The surface this nanobody covers is part helix and part loop. The helices offer nonpolar side chains mixed with acidic and basic ones, and the neighboring loop is rich in proline and glutamate. The target is a PRD domain-containing protein from Bacillaceae, and the sequence here may be just one domain of it. Every structure and every ranking below comes from computation; nobody has measured binding.

Target: MVQVQERLKILLEANVITKEASKIAAEAADRLGAQAPQAPLDMLITHLATALTRLERGEELEAPPESMFKEVQQSVYLQNAMEEIRWVENRLGSILPEKEQKFLQLHYVSNFQQMGGRSL

Starting nanobody: EVQLVESGGGQVETGGSLRLSCQASGSIISRYYMAWFRQRPGKEREFVATISKGGDTITYGSSVKGRFTISRDNAKSTVYLQMNSLKPEDTAVYYCYALSDWGESWGQGTQVTVSS

Modelled complex:
């Protein structure tokens, strides 16, 4: 989707993310394919690009409310999310800090839930 | 989730000054990269200025560098854009933007019109 590239360009120009983070985030978005819904995808790639930028710049992730992660651990999509996170780590050449992995799980699960359609 | 409301737009003559404000609610803005973007008539939205969470990293678009100043007041949950030496090409809708580890938010925009 052209929207993903446009979003990454804006963040890169604003110096919010690095060039390497932008490249990896774009590749990760391509893995989800054309059926990924736009809004969750935009949130995912923005978060992934900022996470990779934090690693590159030596910045730490600010602590989120713990309650936000409870639903993720019960999702049927958790394993799909873990597979994508392993891909990111392989592409990066290193393991992501635990807090970053948990955030990515939340975003990937949200994307997969919307790709699969909600029963309600 | 943070909600953003811009203010301070209006009409001003070439060479004049305006100060835009972006009031944030619903979250602690010290956790956000804050930015201003603008959309000139018939153009795509473009980057104007950013200020990091701690305020120690500031970046400007080349067309506004030296004329515009971004700042933040975390106690008031407010981000500012001081616009000096305004030119007709600065005429645009200006948008406040917030980015956190949790997501992003855009304001509704405020119109700036620079005459003559």
């Amino acid at each position: 989707m052209v929207q993903v590239q446009e979003r990454l360009k804006i963040l890169l120009e604003a110096n919010v993310i690095t060039k390497e983070a932008s490249k990896i985030a774009a590749e990760a978005a391509d893995r989800l394919g054309a059926q990924a819904p736009q809004a969750p995808l935009d949130m995912l790639i923005t978060h992934l690009a900022t996470a990779l930028t934090r690693l590159e710049r030596g910045e730490e992730l600010e602590a989120p409310p713990e309650s936000m992660f409870k639903e993720v651990q019960q999702s049927v999509y958790l394993q799909n999310a873990m597979e994508e996170i392993r891909w990111v780590e392989n592409r990066l050449g290193s393991i992501l800090p635990e807090k970053e992995q948990k955030f990515l799980q939340l975003h990937y699960v949200s994307n997969f839930q919307q790709m699969g359609g909600r029963s309600l | 989730e943070v909600q953003l409301v811009e203010s301070g737009g209006g009409q001003v003559e070439t060479g004049g000054s305006l100060r835009l404000s972006c009031q944030a609610s619903g979250s602690i803005i010290s956790r956000y990269y804050m930015a201003w973007f603008r959309q000139r008539p018939g153009k795509e939205r473009e980057f104007v200025a950013t200020i990091s969470k701690g305020g120690d990293t500031i970046t400007y678009g080349s067309s506004v560098k030296g004329r515009f100043t971004i700042s933040r007041d975390n106690a008031k949950s407010t981000v500012y854009l001081q616009m000096n030496s305004l030119k007709p090409e600065d005429t645009a809708v200006y948008y406040c933007y917030a980015l956190s580890d949790w997501g992003e938010s855009w304001g509704q925009g405020t119109q700036v019109t620079v005459s003559s």

On the target, the helical part of the site includes Ile10, Leu11, Ala14, His47, Arg54 and Phe103, while Val16 and the stretch from Glu60 to Pro65 lie in loops. The starting nanobody has no reliably modelled pose. Each mutant is compared with the current lead, meaning the best design so far. Numbering runs straight along each chain, so it won't match the usual antibody schemes.

### Tyr33Gln with Tyr97Pro

Bearing the Tyr33Gln and Tyr97Pro substitutions, the binder is predicted to bind the target less strongly. The current lead stays as it was. Tyr33 is in CDR1 and Tyr97 in CDR3, but neither has a dependable modelled position before or after the change, so the contacts can't explain the drop.

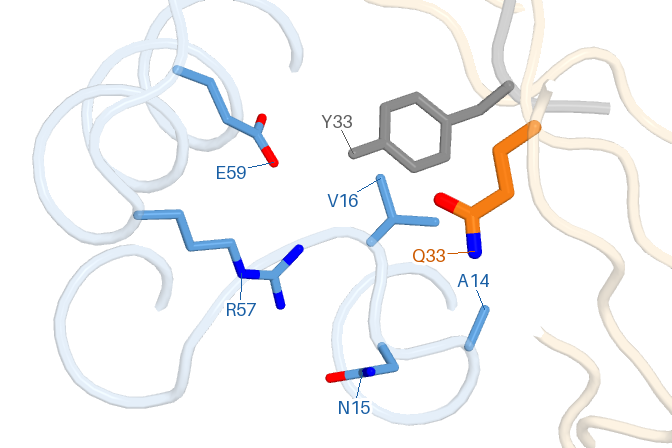
Close-up of binder Tyr33Gln near target Val16, Arg57 and Glu59, with the old side chain gray, the new one orange and the target's residues blue. The close-ups each come from a single predicted structure, whose polar contacts are dashed; only those that persist from model to model count as bonds in the text.

### Arg31Lys with Tyr33Lys

Here Arg31Lys and Tyr33Lys, both in CDR1, are examined together. Predicted binding is enhanced by the pair, and both carry forward. The old residues have no trustworthy contacts. In the new model, Lys31 forms a salt bridge with the target's Glu62, while Lys33 sits near the like-charged Arg57. The opposite charges at Lys31 and Glu62 may help, but the pair isn't separated.

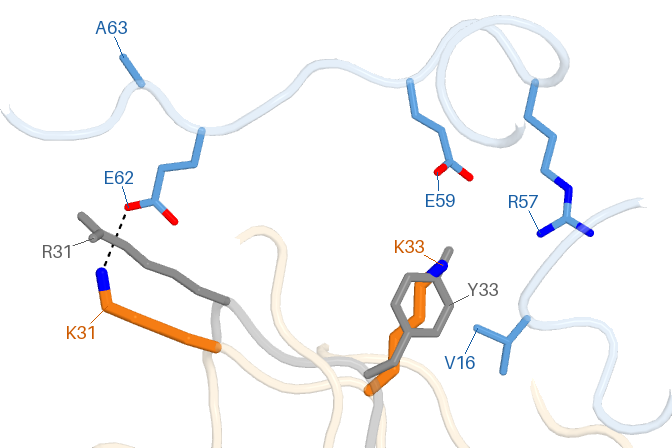
Close-up of binder Arg31Lys and Tyr33Lys near target Arg57, Glu59 and Glu62.

### Asp101Gln

For this binder, Asp101Gln is predicted to hinder binding, so the current lead keeps Asp101. This CDR3 aspartate forms a salt bridge with the target's Arg54, packs against Leu61 and hydrogen-bonds to the backbone of Glu62, whose negative charge is also close by. Its own backbone bonds to His47. The glutamine mutant has no reliable pose, so which loss matters is unclear.

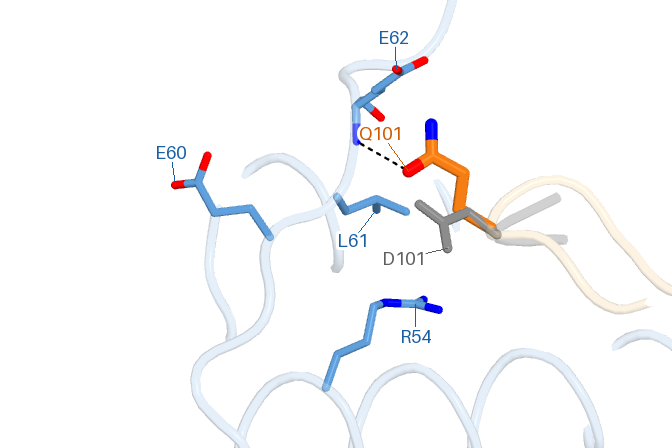
Close-up of binder Asp101Gln near target Arg54, Glu60, Leu61 and Glu62.

### Tyr97Ala with Asp101Asn

Assessed together, Tyr97Ala and Asp101Asn leave the binder far behind the current lead in the predictions, and neither is kept. Tyr97 packs against the target's Leu11, and Asp101 has the contacts just described. No dependable pose remains for either replacement. Alanine offers much less surface to cover Leu11, which may contribute, but the two effects can't be split.

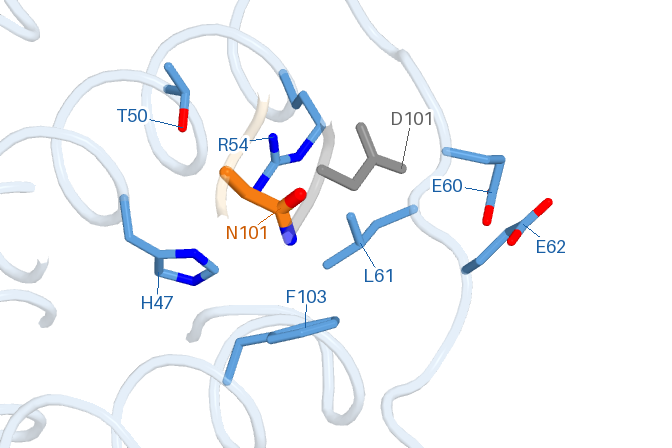
Close-up of binder Asp101Asn near target His47, Arg54, Leu61 and Glu62.

### Asp101Gln with Gly103Phe

Computed for Asp101Gln plus Gly103Phe: tighter binding to the target. Both carry forward. Gln101 gives up the Arg54 salt bridge but hydrogen-bonds to the backbones of target Glu60 and Glu62 and still packs against Leu61. Gly103 has no lasting contact, and Phe103 only grazes His47. Lys31 loses its salt bridge with Glu62. Since Asp101Gln alone falls short, Phe103 appears to help once Gln101 is present, perhaps by adding nonpolar surface.

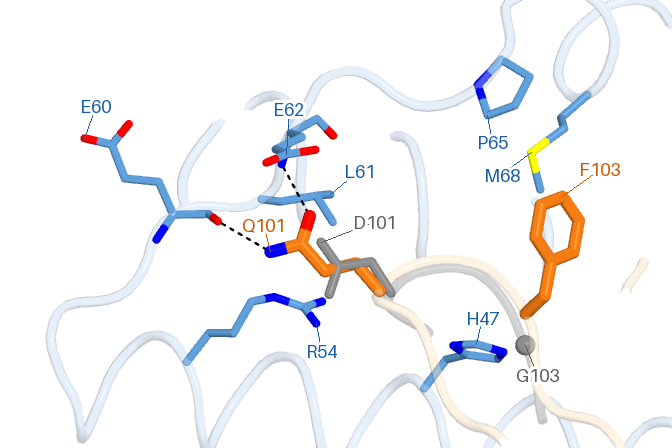
Close-up of binder Asp101Gln and Gly103Phe near target His47, Glu60, Glu62, Pro65 and Met68.

### Lys33Met with Glu104Ala

Bearing the Lys33Met and Glu104Ala substitutions, the binder is predicted to bind much less strongly. The current lead is unchanged. Lys33 sits near the target's Arg57. Glu104, in CDR3, forms a salt bridge with Arg7 and packs against Met43 and Thr46. The mutant has no reliable pose. Alanine can't pair with Arg7, a likely cost, though this mutant doesn't isolate it.

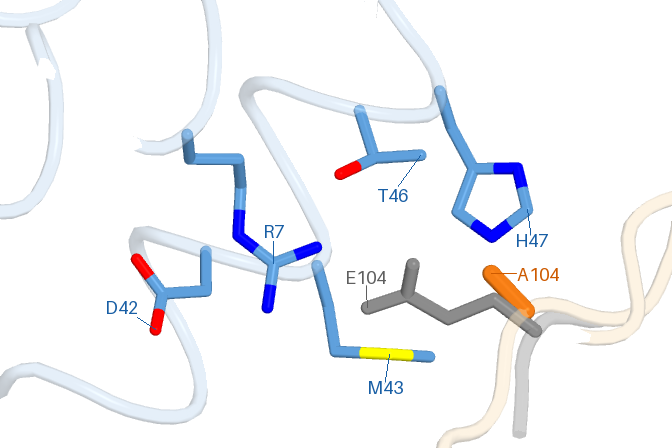
Close-up of binder Glu104Ala, laid onto the earlier design's pose, near target Arg7, Met43 and Thr46.

### Gln101Asp with Phe103Ser

Here Gln101Asp and Phe103Ser are examined together. Predicted binding is diminished by them, and the current lead stays. Asp101 regains the salt bridge with target Arg54 but loses the bond to Glu60's backbone and again sits near Glu62. Ser103, like Phe103, only brushes His47. Trp102 also loses its backbone bond to His47 and its packing on Glu62. Renewed repulsion from Glu62 may contribute, but the pair remains unseparated.

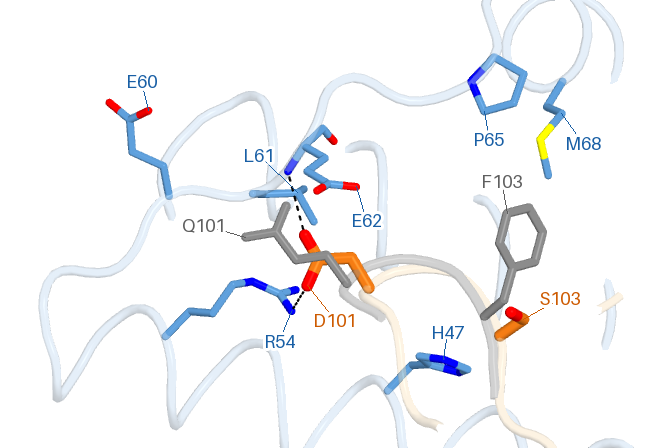
Close-up of binder Gln101Asp and Phe103Ser near target His47, Arg54, Glu60 and Glu62.

### Ile58Thr

For this binder, Ile58Thr is predicted to be binding-neutral, and the current lead keeps Ile58. This CDR2 position has no lasting contact with the target as either isoleucine or threonine, which fits the flat result.

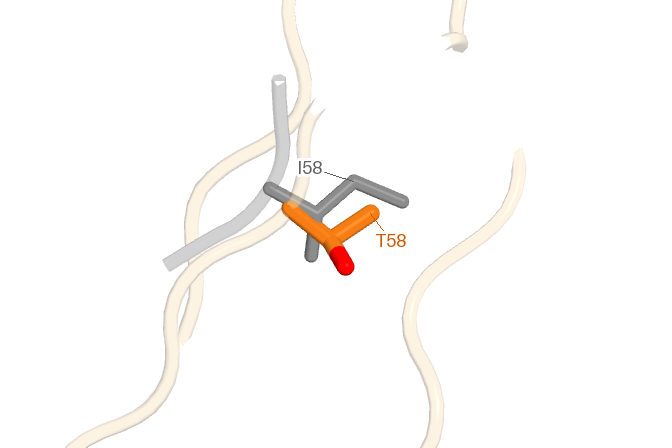
Close-up of binder Ile58Thr, with no target residue close enough to be drawn.

### Tyr97Ser with Leu99Pro

Assessed together, Tyr97Ser and Leu99Pro are predicted to underperform the current lead by a wide margin, so neither is kept. Both residues are in CDR3. Tyr97 packs against the target's Leu11, while Leu99 lightly touches Val16, Thr46 and Thr50. The mutant has no dependable pose. Small, polar serine probably covers Leu11 poorly, but proline's share is unknown.

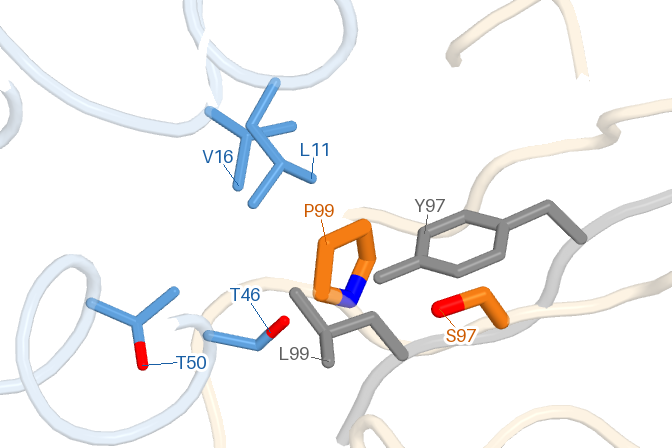
Close-up of binder Tyr97Ser and Leu99Pro near target Leu11, Val16, Thr46 and Thr50.

### Glu104Ser

Computed for Glu104Ser: much weaker binding to the target. Glu104 stays in the current lead. It forms a salt bridge with target Arg7 and packs against Met43 and Thr46, whereas the serine mutant has no reliable pose. With only this residue changed, the result points to Glu104 itself. Serine has no charge to pair with Arg7, which is the likely reason.

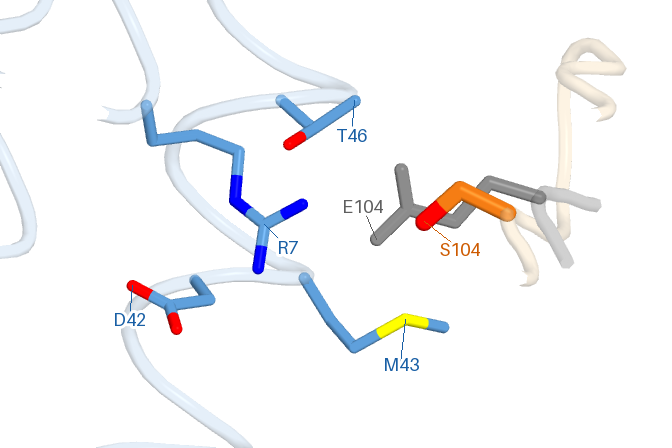
Close-up of binder Glu104Ser near target Arg7, Met43 and Thr46.

### Lys33Ile

Bearing the Lys33Ile substitution, the binder is predicted to bind less strongly, and the current lead keeps Lys33. Ile33 moves no positive charge toward target Arg57, yet that relief brings no gain. It has no lasting contact of its own, and Trp102 loses hydrogen bonds to His47 and to the backbone of Glu62. Perhaps a nonpolar side chain suits this position less well than a charged one.

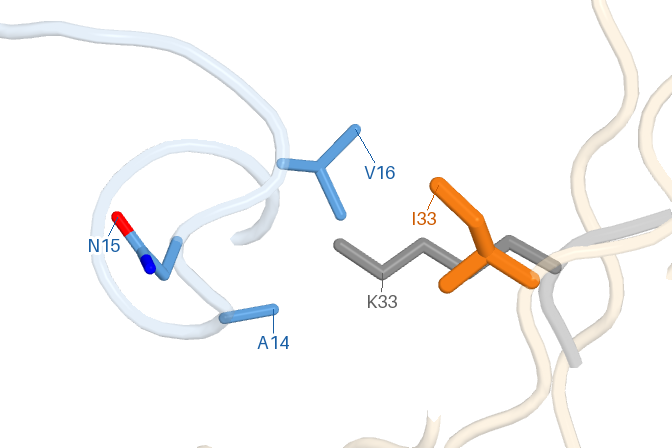
Close-up of binder Lys33Ile near target Ala14, Asn15 and Val16.

### Gln101Leu

Here Gln101Leu is examined. Predicted binding is strongly diminished by it, so Gln101 stays. Gln101 hydrogen-bonds to the backbones of target Glu60 and Glu62 and packs against Leu61. Leucine is similar in size, but its side chain can't hydrogen-bond, which probably explains the loss. The mutant has no trustworthy pose.

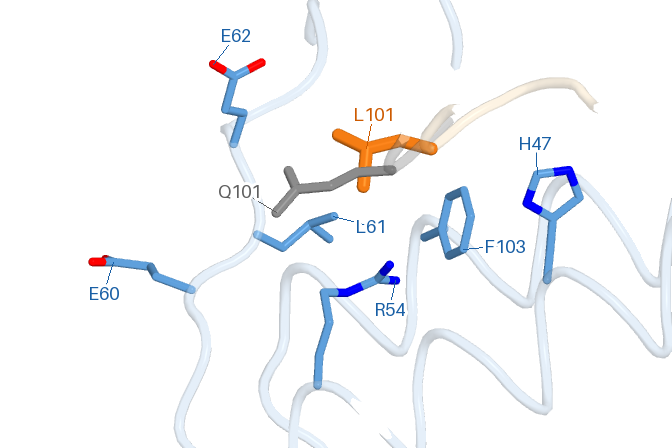
Close-up of binder Gln101Leu near target Arg54, Glu60, Leu61 and Glu62.

### Ile28Thr

For this binder, Ile28Thr is predicted to help binding, and it carries forward. Neither side chain at this CDR1 position has a lasting contact with the target. Elsewhere, Trp102 gains a side-chain hydrogen bond to the backbone of target Ala63 and loses its backbone bond to His47. That trade doesn't clearly explain the gain.

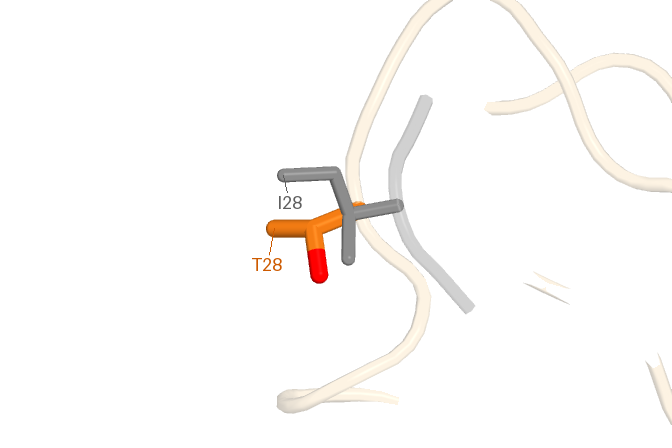
Close-up of binder Ile28Thr, with no target residue close enough to be drawn.

### Thr50Leu

Assessed on its own, the binder's Thr50Leu is predicted to outperform the current lead, and it carries forward. In CDR2, Thr50 packs against the target's Ala14. Leu50 makes only light contact with Ala14 and Val16. Leucine is a reasonable neighbor for nonpolar residues, but these contacts don't account for the improvement.

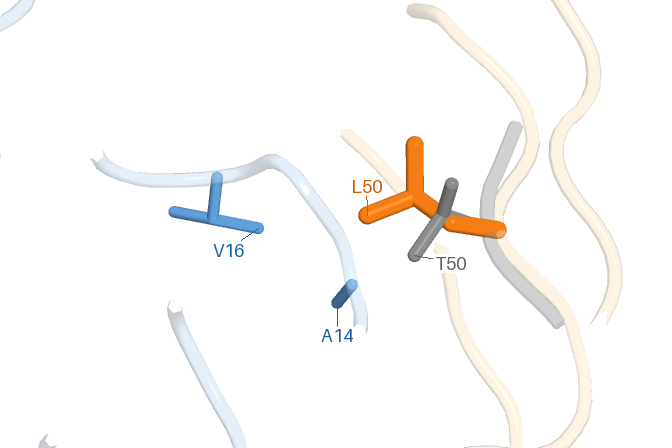
Close-up of binder Thr50Leu near target Ala14 and Val16.

### Trp102Asn with Phe103Ile

Computed for Trp102Asn plus Phe103Ile: much weaker binding to the target. The current lead keeps both aromatics. Trp102 packs against target Glu62, Ala63, Pro64, Pro65, Lys99 and Phe103, and hydrogen-bonds to Ala63's backbone. The binder's Phe103 now packs against Pro65 and Met68. The mutant has no reliable pose. Losing two aromatic rings is a plausible cause, but the pair doesn't show which matters more.

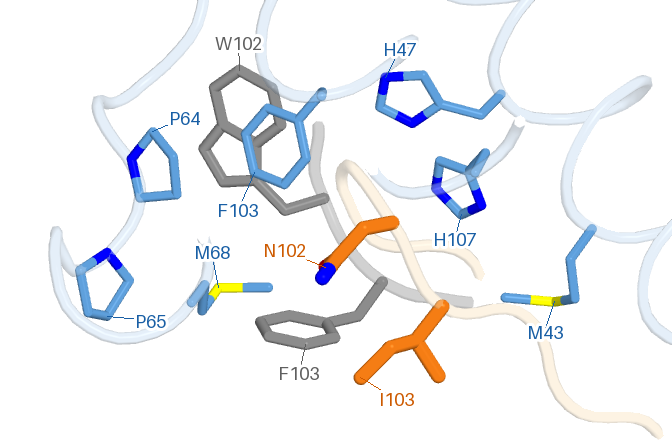
Close-up of binder Trp102Asn and Phe103Ile near target Pro64, Pro65, Met68 and Phe103.

### Tyr97Trp with Leu99Lys

Bearing the Tyr97Trp and Leu99Lys substitutions, the binder is predicted to bind the target more strongly, and both carry forward. Trp97 still packs against target Leu11 and now reaches Val16 too. Lys99 packs against Thr46 and Thr50, where Leu99 made only light contact, despite having like-charged Arg54 nearby. Tryptophan's larger aromatic surface may help, though the two contributions aren't separated.

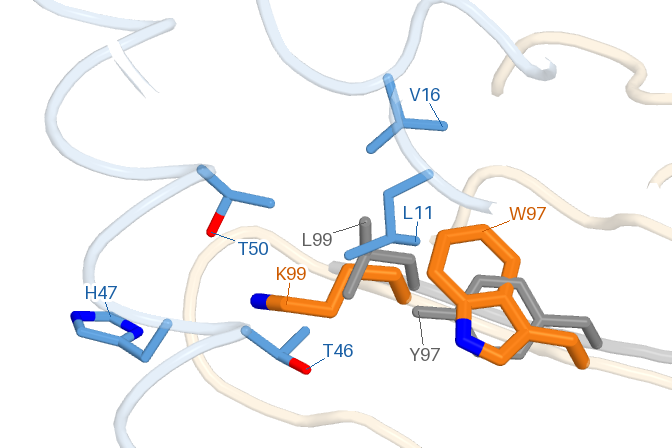
Close-up of binder Tyr97Trp and Leu99Lys near target Leu11, Val16, Thr46 and Thr50.

### Trp102Tyr

Here Trp102Tyr is examined. Predicted binding is diminished by it, and Trp102 stays. Tyr102 still packs against target Ala63, Pro64, Pro65 and Phe103 and adds Leu61 and Met68, but loses His47, Lys99 and Glu100. Its hydrogen bond shifts from Ala63's backbone to Glu62's. Lys53 also loses a salt bridge with Glu62, while Lys31 gains one. Tyrosine's smaller ring system may fill this site less well.

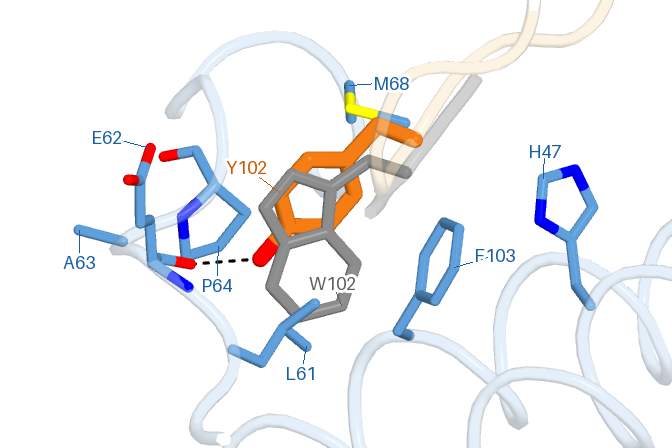
Close-up of binder Trp102Tyr near target His47, Leu61, Glu62, Ala63 and Phe103.

### Gln101Asn

For this binder, Gln101Asn is predicted to hinder binding badly, so Gln101 stays. Gln101 packs against target Arg54, Leu61 and Glu62, and its side chain bonds to the backbones of Glu60 and Glu62. Asn101 keeps only the Leu61 packing, plus a backbone bond to His47. Asparagine has the same amide on a shorter side chain, so reach is the likely problem.

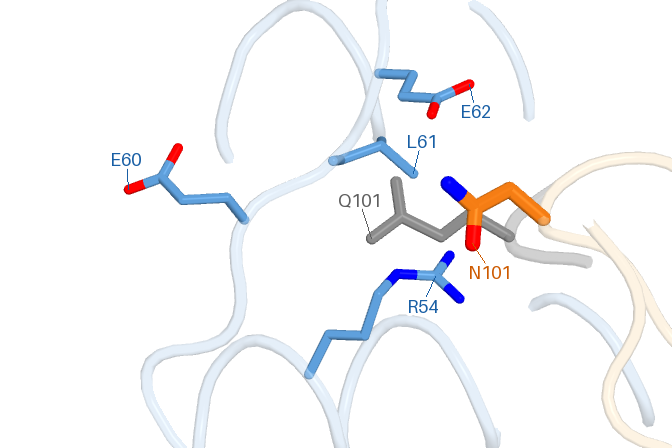
Close-up of binder Gln101Asn near target Arg54, Glu60, Leu61 and Glu62.

### Gln101Asp

Assessed alone, Gln101Asp is predicted to fall far behind the current lead, which keeps Gln101. Asp101 gains a salt bridge with target Arg54 and still bonds to Glu62's backbone, but loses the bond to Glu60's. Its negative charge also sits close to Glu62, and that repulsion may outweigh the salt bridge in this context.

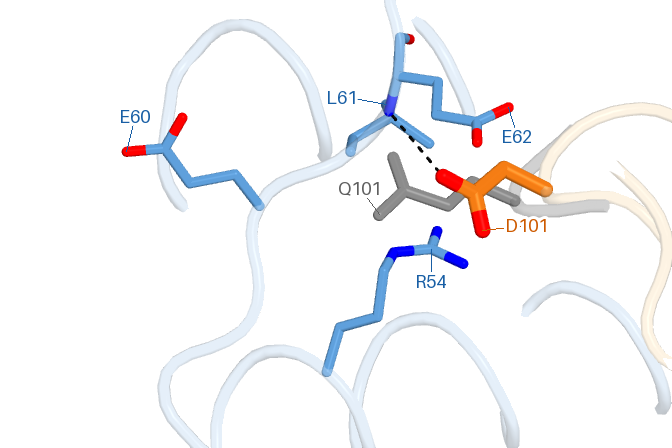
Close-up of binder Gln101Asp near target Arg54, Glu60, Leu61 and Glu62.

### The overall best

The best design is the lead left by Tyr97Trp with Leu99Lys. It is predicted to be far better than the starting nanobody, and its modelled interface is confident.

Final nanobody: EVQLVESGGGQVETGGSLRLSCQASGSTISKYKMAWFRQRPGKEREFVALISKGGDTITYGSSVKGRFTISRDNAKSTVYLQMNSLKPEDTAVYYCWAKSQWFESWGQGTQVTVSS

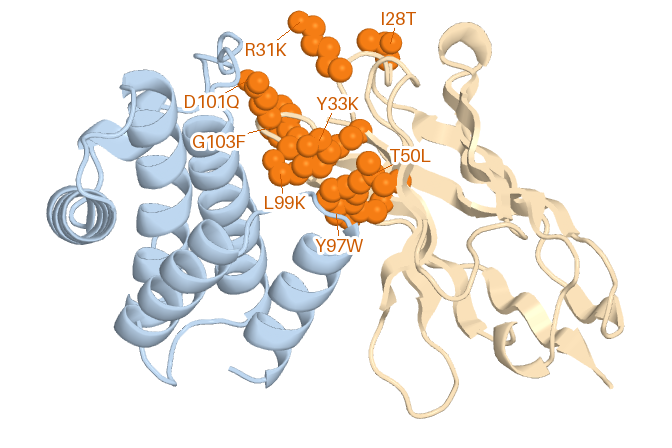
The whole final complex, with the target pale blue, the binder pale orange and the side chains that differ from the start shown as orange spheres.

### What this target wants from a binder

The predictions favor a CDR3-centered interface. Position 102 wants tryptophan, which spreads over the target's loop from Glu62 to Pro65 and onto Lys99 and Phe103; tyrosine is a weaker substitute. Position 104 wants glutamate to pair with Arg7, so avoid uncharged replacements there.

Position 101 wants a side chain that is long, neutral and able to hydrogen-bond. In the later leads, leucine, asparagine and aspartate all fall far behind glutamine. That preference depends on context, because glutamine loses to aspartate while position 103 is still glycine. Phenylalanine at 103 seems to be its useful partner, and ends up against Pro65 and Met68.

Position 97 appears to want a large aromatic side chain against Leu11 and Val16, and position 99 tolerates lysine beside Thr46 and Thr50. Both conclusions rest on paired substitutions. In CDR1, lysine at 33 is favored over isoleucine, though its contacts don't say why. Thr28 and Leu50 are also favored without a clear contact-based reason.

The framework contributes too: Phe37 and Trp106 pack against Ile10, and Phe47 against Glu13 and Ala14. None of these was varied, so keeping them is sensible caution rather than a tested rule.